The starting design is an antibody Fv against Gp11.

Target sequence: MTEADLYPHLAHLAGGQVYPYVAPLLDGRPSVALPWVVFSLISSVSADVMGGQAESSVSVQIDVYAGTVTQARQIRQDAREAIMLLAPGSVSEMQDYIPENRCYRATLEFQVTV

Starting design: VH: EVQLVESGGGLVQPGGSLRLSCAASGFTFGNLNVHWVRQAPGKGLEWVASIALPNGFTYYADSVKGRFTISADTSKNTAYLQMNSLRAEDTAVYYCARLTGPGYDSPEGYWGQGTLVTVSS VL: DIQMTQSPSSLSASVGDRVTITCRASQSISSYLAWYQQKPGKAPKLLIYSGSNLASGVPSRFSGSRSGTDFTLTISSLQPEDFATYYCQQHYPLPWTFGQGTKVEIK

Predicted structure:
């Protein structure tokens, strides 16, 4: 599973402002207006499963950046709904505030078995 | 004023190649998807290819996969469609477009005027 | 890919008529559907996005609605400039796909 495989599921979020790993930068700062979404393929772990065949688990993180926590949570909920076709496991959510960018972040992390 | 202008269309024999260009003005491509959509004479709209900018991901309709290549040069504010191994069924008006995504208003729904590609012996 | 099925493929109407065009998605697209108008020899023009939002500069006689995977474009009182072909397009997952079109003709 690659970034290009995941992107089509997310491309509709935040008015289309969806980027792998980092939003576009100008002079070290985000060059796009809020809201935007970043997604990351954090790790891939292979493990044996019933029947002796190896399975791989990919950990995915989606970070939503928005001007209010309500908007950040809503876009994260939209992201969660959009990835349901991937049969996500180990879903976790958290939120915080990013003082440097004066914005809220809502994070969705999940695993996909490939 | 936001404008998209296609160029590079023309008459070509089967098996030939053409390169279409889409020049943007009034905005930059940098953070938005660019699409090629075609319309055969008297027929409906068919999505052909997309490039996600600045990400660089490319996507193709099954009918053109392996024959067409979408690209962009953001320094020239121009997108391209390289069309190889052309067939008669590729005959169409080719539009460059910024198709609407969620939450967009009118600037995101712009289309160029189209450029005609005719593939015949 | 998500198939978009429009109906009818054509219709005849008079100025002042109420016109309804439907578009069905082959699977859920939430509310992410756009409507375009195309006149002969011209590029398509965006009318409606996200199912029901009017694009800038589009007359209020155009409206969009959704029921599940069924979407409707309504022209409340047809005007002479509204004789055109109309397309739906889903803008949920890539690749974004179009309906077959509906031609609205003068009766």
């Amino acid at each position: 599973m690659t970034e290009a495989d995941l992107y089509p599921h997310l491309a509709h979020l935040a008015g289309g402002q969806v980027y792998p790993y980092v939003a576009p930068l100008l002079d070290g700062r985000p060059s796009v207006a809020l809201p935007w979404v970043v997604f990351s393929l954090i790790s891939s772990v292979s493990a044996d499963v019933m029947g002796g065949q190896a399975e791989s688990s990919v950990s995915v993180q989606i970070d939503v950046y928005a001007g209010t926590v309500t908007q950040a949570r809503q876009i994260r909920q939209d992201a969660r709904e959009a990835i349901m076709l991937l049969a996500p496991g180990s879903v976790s959510e958290m939120q915080d505030y990013i003082p440097e960018n004066r914005c809220y972040r809502a994070t969705l992390e999940f695993q996909v078995t490939v | 004023e936001v404008q998209l202008v296609e160029s590079g269309g023309g008459l070509v024999q089967p098996g030939g190649s053409l390169r279409l260009s889409c020049a943007a003005s009034g905005f930059t491509f940098g953070n938005l998807n660019v699409h090629w959509v075609r319309q055969a004479p008297g027929k409906g709209l068919e999505w052909v290819a997309s490039i996600a900018l600045p990400n660089g991901f490319t996507y193709y309709a099954d009918s053109v996969k392996g024959r067409f290549t979408i690209s962009a040069d953001t320094s020239k504010n121009t997108a391209y469609l390289q069309m190889n191994s052309l067939r008669a069924e590729d005959t169409a008006v080719y539009y460059c477009a910024r198709l609407t995504g969620p939450g967009y208003d009118s600037p995101e729904g712009y289309w160029g005027q189209g450029t005609l590609v005719t593939v015949s012996s | 890919d998500i198939q978009m099925t429009q109906s009818p493929s054509s219709l005849s109407a008079s100025v002042g008529d109420r016109v309804t065009i439907t578009c069905r998605a082959s699977q859920s697209i939430s509310s992410y559907l756009a409507w375009y108008q195309q006149k002969p020899g011209k590029a398509p023009k965006l009318l409606i996005y996200s199912g029901s939002n009017l694009a800038s500069g589009v007359p209020s006689r155009f409206s969009g609605s959704r029921s599940g995977t069924d979407f409707t474009l309504t022209i409340s009182s047809l005007q002479p400039e509204d004789f055109a072909t109309y397309y739906c397009q889903q803008h949920y997952p890539l690749p974004w796909t179009f309906g077959q079109g509906t031609k609205v003709e003068i009766k």

Numbering is sequential along each chain; H: and L: mark the heavy and light chains, and target residues have no prefix. CDR-H2 covers much of the site: H:A52, H:F57 and H:Y59 gather around the helical Y7, while H:P54 and H:N55 lie against the strand at Y19 and P20. In CDR-H1, H:N33 hydrogen-bonds to Y7 and H:N31 meets V32. L:L94 rests on Y7, P8 and A11, and H:P102, L:Y32 and L:Y92 surround the loop histidine H12. Every structure, gain and loss described here is a computational estimate, not a measurement.

## Candidate 1

Q: H:P54 rests against Y19 and P24. Would P to L at position H:54 be expected to raise or lower binding relative to the starting design, our first incumbent?

A: Lower it sharply, most likely. The antibody can no longer be placed reliably, perhaps because proline's ring helps shape CDR-H2.

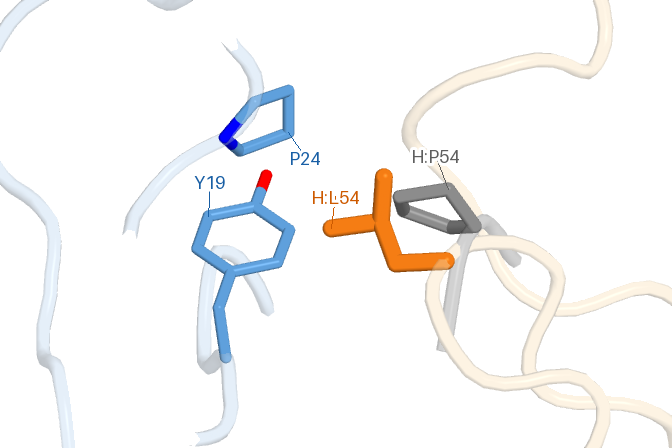
P to L at H:54, overlaid on the earlier pose, with the old side chain gray, the new orange, and target Y19 and P24 blue. Throughout, dashed lines are the polar contacts of just the one model drawn; only those that persist from model to model count as bonds in the text.

## Candidate 2

Q: H:F57 contacts E3, A4, Y7 and P20. Does F to L at position H:57 give a tighter or looser binder than the incumbent?

A: Much looser, by prediction, with no dependable binding arrangement. Leucine probably cannot span helix and strand as the broad ring does.

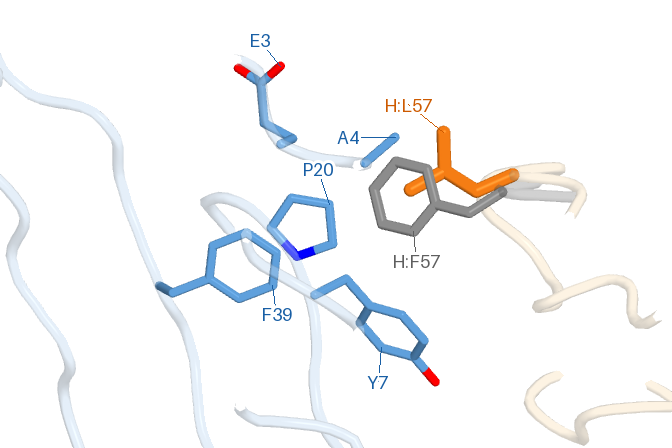
F to L at H:57, overlaid on the earlier pose beside E3, A4, Y7 and P20.

## Candidate 3

Q: H:Y59 hydrogen-bonds to the A4 backbone and leans on Y7 and P8. Predict the consequence of Y to F at position H:59 for target engagement.

A: Probably far weaker engagement, and the docking becomes uncertain. Only the hydroxyl is removed, which suggests that its hydrogen bond is an anchor.

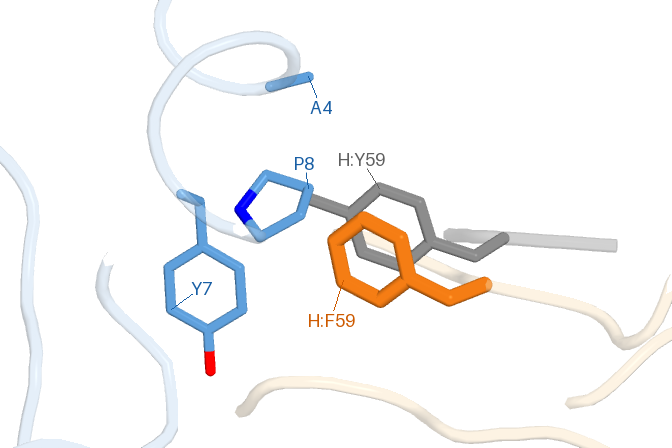
Y to F at H:59, with A4, Y7 and P8.

## Candidate 4

Q: H:P102 and L:Y92 touch H12, and L:L94 covers Y7, P8 and A11. Is combining P to Y at position H:102, Y to H at L:92 and L to F at L:94 predicted to improve on the incumbent?

A: No, it is a step backward. H:Y102 grazes A14 and G15, L:H92 meets H12 and A82, and L:Y32 gains D78, but L:F94 keeps only P8. The ring may fit the helix poorly, though no mutation is isolated.

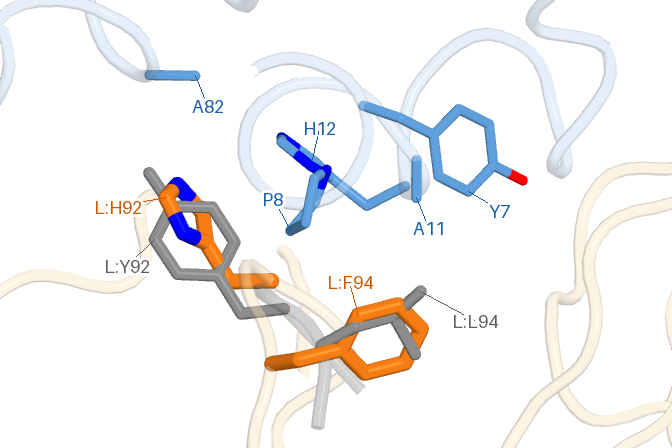
Y to H at L:92 and L to F at L:94, with Y7, P8, A11, H12 and A82.

## Candidate 5

Q: H:P102 and L:Y32 both border H12. Would P to I at position H:102 with Y to S at L:32 be expected to raise or lower binding?

A: Lower it greatly, most likely. No trustworthy complex emerges. Serine may leave H12 uncovered, but the isoleucine could also contribute.

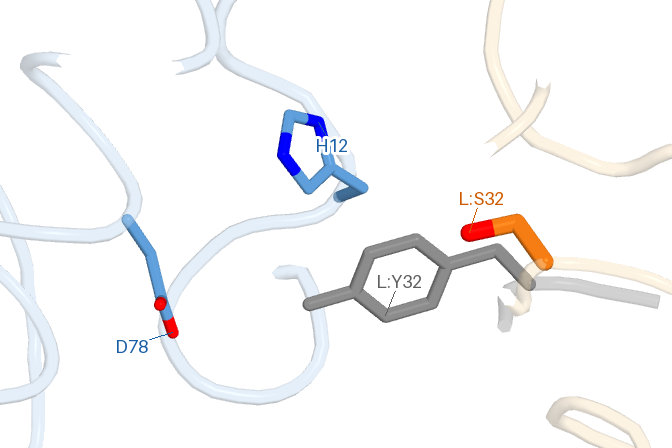
Y to S at L:32, overlaid on the earlier pose beside H12 and D78.

## Candidate 6

Q: L:P93 only brushes P8. Does P to L at position L:93 give a tighter or looser binder than the incumbent?

A: Tighter, as modelled, and this becomes the incumbent. L:L93 settles against P8 and H9, so the longer nonpolar side chain probably buries helix surface beyond proline's reach.

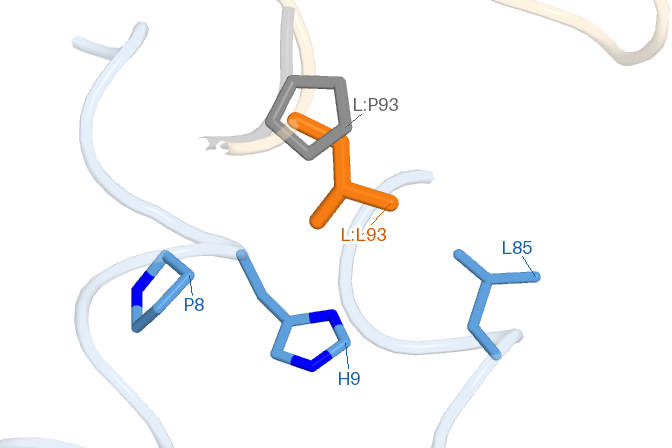
P to L at L:93, with P8, H9 and L85.

## Candidate 7

Q: H:Y59 holds A4, Y7 and P8; H:T100 skims G15, and H:Y104 skims G15 and P35. Predict the joint consequence of Y to S at position H:59, T to P at H:100 and Y to R at H:104.

A: Probably much weaker engagement, with no reliable placement. Serine lacks tyrosine's ring and reach, a plausible cause given candidate 3, although the CDR-H3 mutations may add harm.

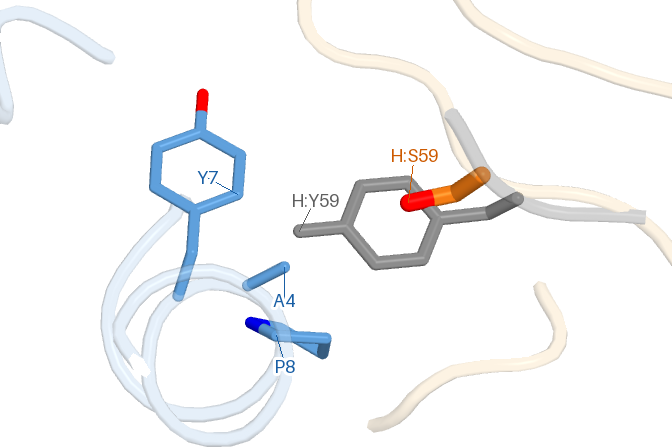
Y to S at H:59, overlaid on the earlier pose beside A4, Y7 and P8.

## Candidate 8

Q: H:N55 sits against P20. Is N to R at position H:55 predicted to improve on the incumbent?

A: No, it is a large step backward, and the binding geometry is unresolved. A long, charged side chain may be hard to accommodate beside the nonpolar ring of P20.

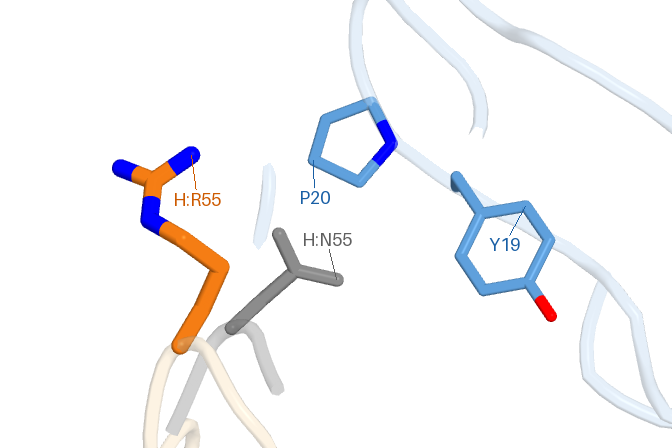
N to R at H:55, overlaid on the earlier pose beside Y19 and P20.

## Candidate 9

Q: L:Y32 contacts H12, and L:L94 contacts Y7 and P8. Would Y to T at position L:32 with L to F at L:94 be expected to raise or lower binding?

A: Lower it steeply, most likely, leaving no credible contacts to inspect. Either mutation could be responsible: a smaller L:32 and an aromatic L:94 each appear in an earlier setback.

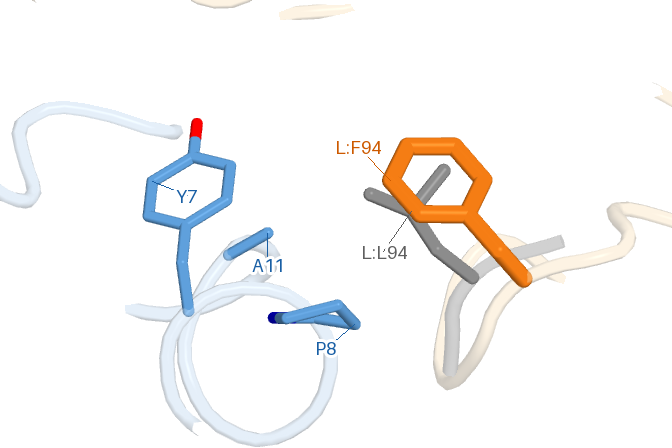
L to F at L:94, with Y7, P8 and A11.

## Candidate 10

Q: H:G101 shares a backbone hydrogen bond with G15, while L:L94 lies on Y7 and P8. Does G to A at position H:101 with L to T at L:94 give a tighter or looser binder?

A: Far looser, by prediction, and without a settled orientation. An added methyl might disturb the backbone pairing, or threonine might be too small and polar for the helix face.

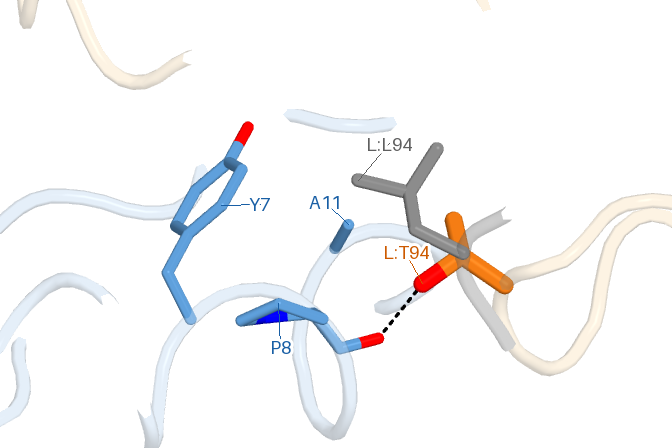
L to T at L:94, with Y7, P8 and A11.

## Candidate 11

Q: H:Y59 bonds to A4 and covers Y7 and P8, whereas H:Y104 just reaches G15 and P35. Predict the consequence of Y to R at position H:59 with Y to F at H:104.

A: Probably far weaker engagement, with the docking in doubt. Flexible arginine is unlikely to reproduce tyrosine's ring and fixed hydroxyl, making H:59 the likelier culprit.

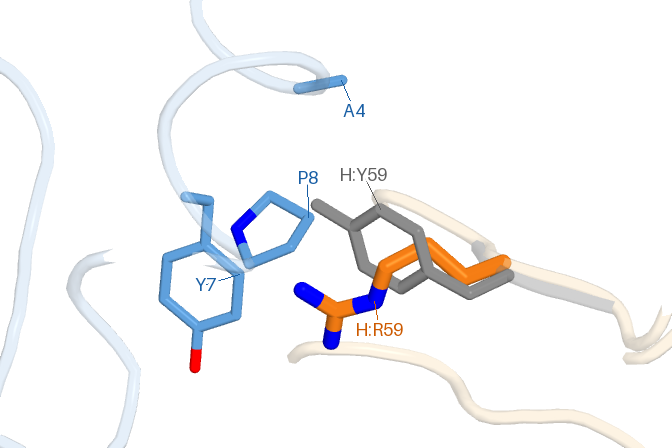
Y to R at H:59, overlaid on the earlier pose beside A4, Y7 and P8.

## Candidate 12

Q: H:N55 touches P20; L:Y92 touches H12 and A82 and makes a backbone hydrogen bond to H12. Is N to V at position H:55 with Y to F at L:92 predicted to improve on the incumbent?

A: Yes, and both mutations carry forward. The two positions keep their contacts, while H:N31 gains a backbone hydrogen bond to Y19 and contact with V32, and H:Y104 reaches A14. Compact, nonpolar valine may suit P20, and the L:92 hydroxyl seems dispensable, but the credit cannot be divided.

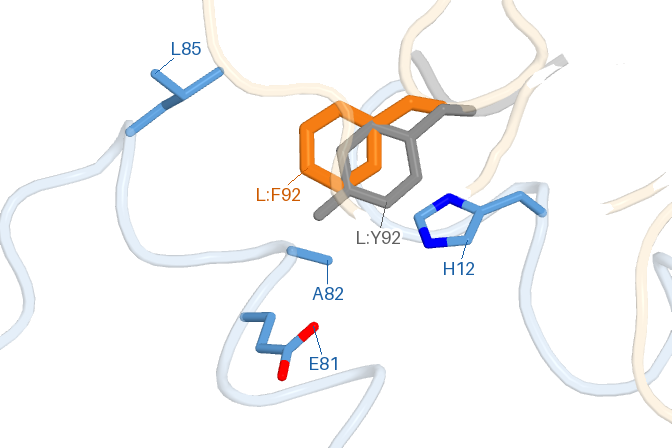
Y to F at L:92, with H12, E81, A82 and L85.

## Candidate 13

Q: H:L53 grazes Y19, and L:Y32 now hydrogen-bonds to D78 as well as covering H12. Would L to S at position H:53 with Y to I at L:32 be expected to raise or lower binding?

A: Lower it greatly, most likely. H:S53 makes no lasting contact, and L:I32 keeps H12 but has no hydroxyl for D78. H:N31 loses P24, L:L93 loses P8, and L:L94 loses its backbone bond to P8, suggesting that the interface shifts across both chains.

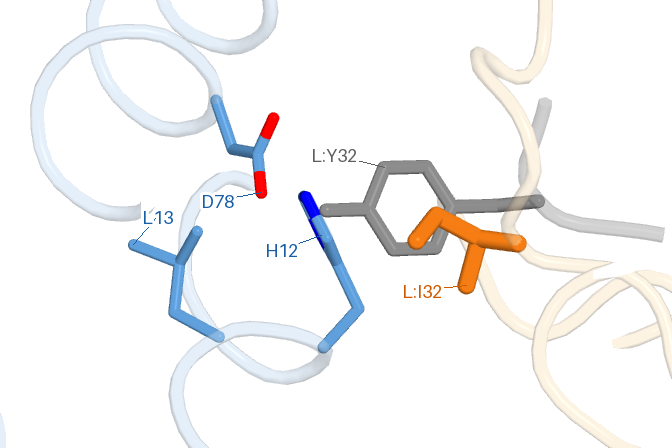
Y to I at L:32, with H12, L13 and D78.

## Candidate 14

Q: H:L53 brushes Y19, H:G103 has no regular target partner, and L:L93 covers P8 and H9. Do L to G at position H:53, G to K at H:103 and L to I at L:93 give a tighter or looser binder?

A: Looser, as computed. H:G53 skims Y7, H:K103 finds no stable partner, and L:I93 retains P8 and H9. H:N31 loses V32 and its Y19 bond, and H:P54 loses P24. Leucine at H:53 may brace these loops, though it is not tested alone.

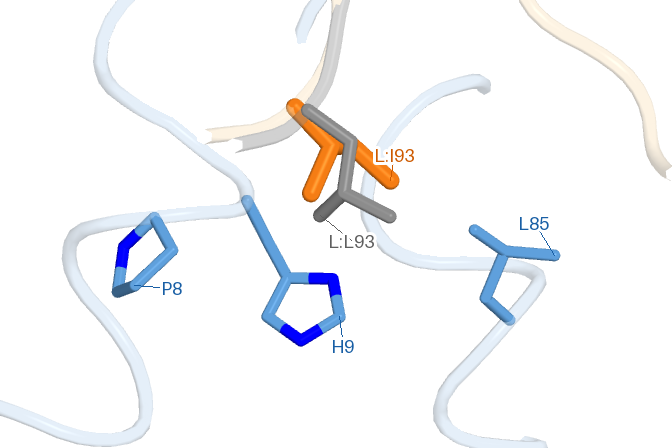
L to I at L:93, with P8, H9 and L85.

## Candidate 15

Q: H:P54 still lies against Y19 and P24. Predict the consequence of P to I at position H:54 for engagement.

A: Probably weaker engagement. Isoleucine keeps both partners, but H:N31 loses P24, V32 and its bond to Y19. As with candidate 1, proline seems to supply a shape that hydrophobic bulk cannot replace.

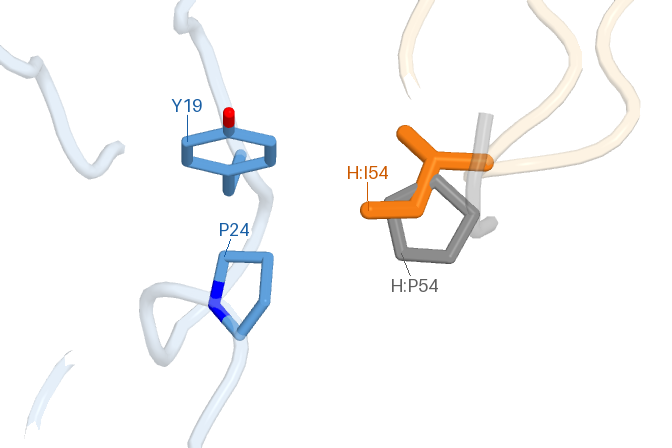
P to I at H:54, with Y19 and P24.

## Candidate 16

Q: H:P102 and L:H91 make only glancing contact with H12, and L:I29 has no consistent target contact. Is combining P to F at position H:102, I to V at L:29 and H to L at L:91 predicted to improve on the incumbent?

A: Yes, and it becomes the incumbent. The new residues' contacts do not explain why: H:F102 and L:V29 have no lasting hold on the target, and L:L91 merely skims H12. However, L:W96 now presses against A11 and H12, so the benefit may be indirect.

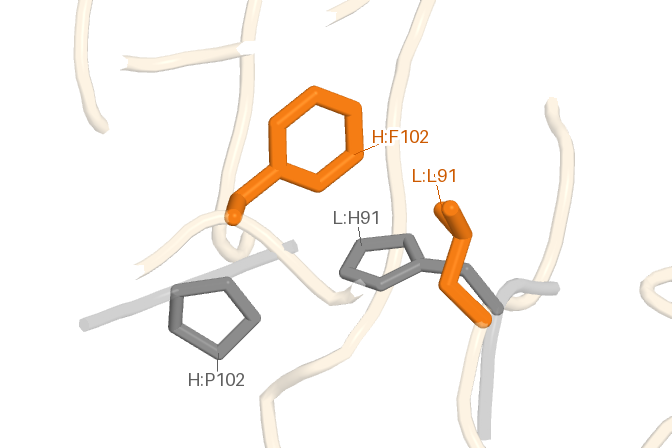
P to F at H:102 and H to L at L:91, with the old binder overlaid on the new pose and no target residue near enough to draw.

## Candidate 17

Q: H:L53 grazes Y19; H:F57 spans E3, A4, Y7 and P20; L:L93 covers P8 and H9. Would L to W at position H:53, F to Y at H:57 and L to T at L:93 together be expected to raise or lower binding?

A: Lower it sharply, most likely. H:W53 finds no stable contact, H:Y57 loses P20, and L:T93 trades its partners for L85. H:P54 loses Y19, and H:N31 loses V32 and its Y19 bond. Extra bulk may push CDR-H2 off the strand, while threonine may undo the gain of candidate 6.

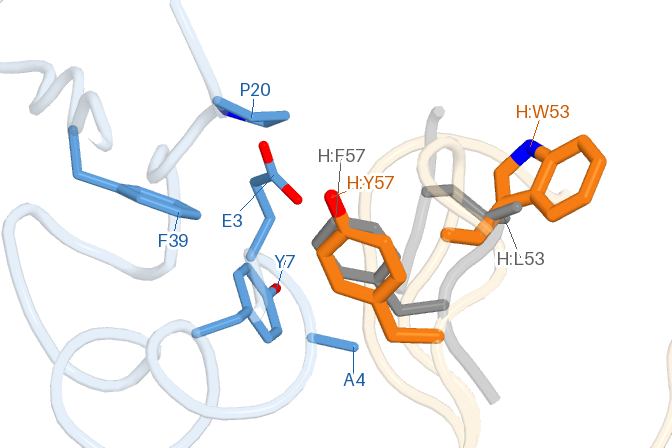
F to Y at H:57 and L to W at H:53, with E3, A4, Y7, P20 and F39.

## What Gp11 asks of a binder

Candidate 16 is the best design overall, predicted to be far better than the start. It carries the mutations of candidates 6, 12 and 16, giving H:V55, H:F102, L:V29, L:L91, L:F92 and L:L93.

Final design: VH: EVQLVESGGGLVQPGGSLRLSCAASGFTFGNLNVHWVRQAPGKGLEWVASIALPVGFTYYADSVKGRFTISADTSKNTAYLQMNSLRAEDTAVYYCARLTGFGYDSPEGYWGQGTLVTVSS VL: DIQMTQSPSSLSASVGDRVTITCRASQSVSSYLAWYQQKPGKAPKLLIYSGSNLASGVPSRFSGSRSGTDFTLTISSLQPEDFATYYCQQLFLLPWTFGQGTKVEIK

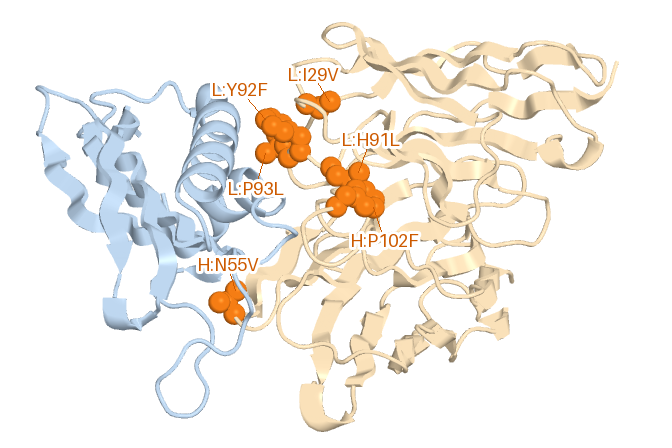
The final complex, with the target pale blue, the binder pale orange and side chains that differ from the start as orange spheres.

On the heavy chain, the predictions favor a largely preserved CDR-H2: proline at H:54 against Y19 and P24, compact valine at H:55 beside P20, phenylalanine at H:57 bridging helix and strand, and tyrosine at H:59 bonding to the A4 backbone. H:N31 and H:N33 add hydrogen bonds to Y19 and Y7.

On the light chain, they favor leucines at L:93 and L:94 around P8, and aromatic rings at L:32, L:92 and L:96 around H12, with the L:Y32 hydroxyl available to D78.

They argue against replacing H:P54, H:F57 or H:Y59, even conservatively, and against arginine at H:55. Replacing H:L53, L:Y32 or L:L94 also looks unfavorable, though that evidence comes only from combined mutations.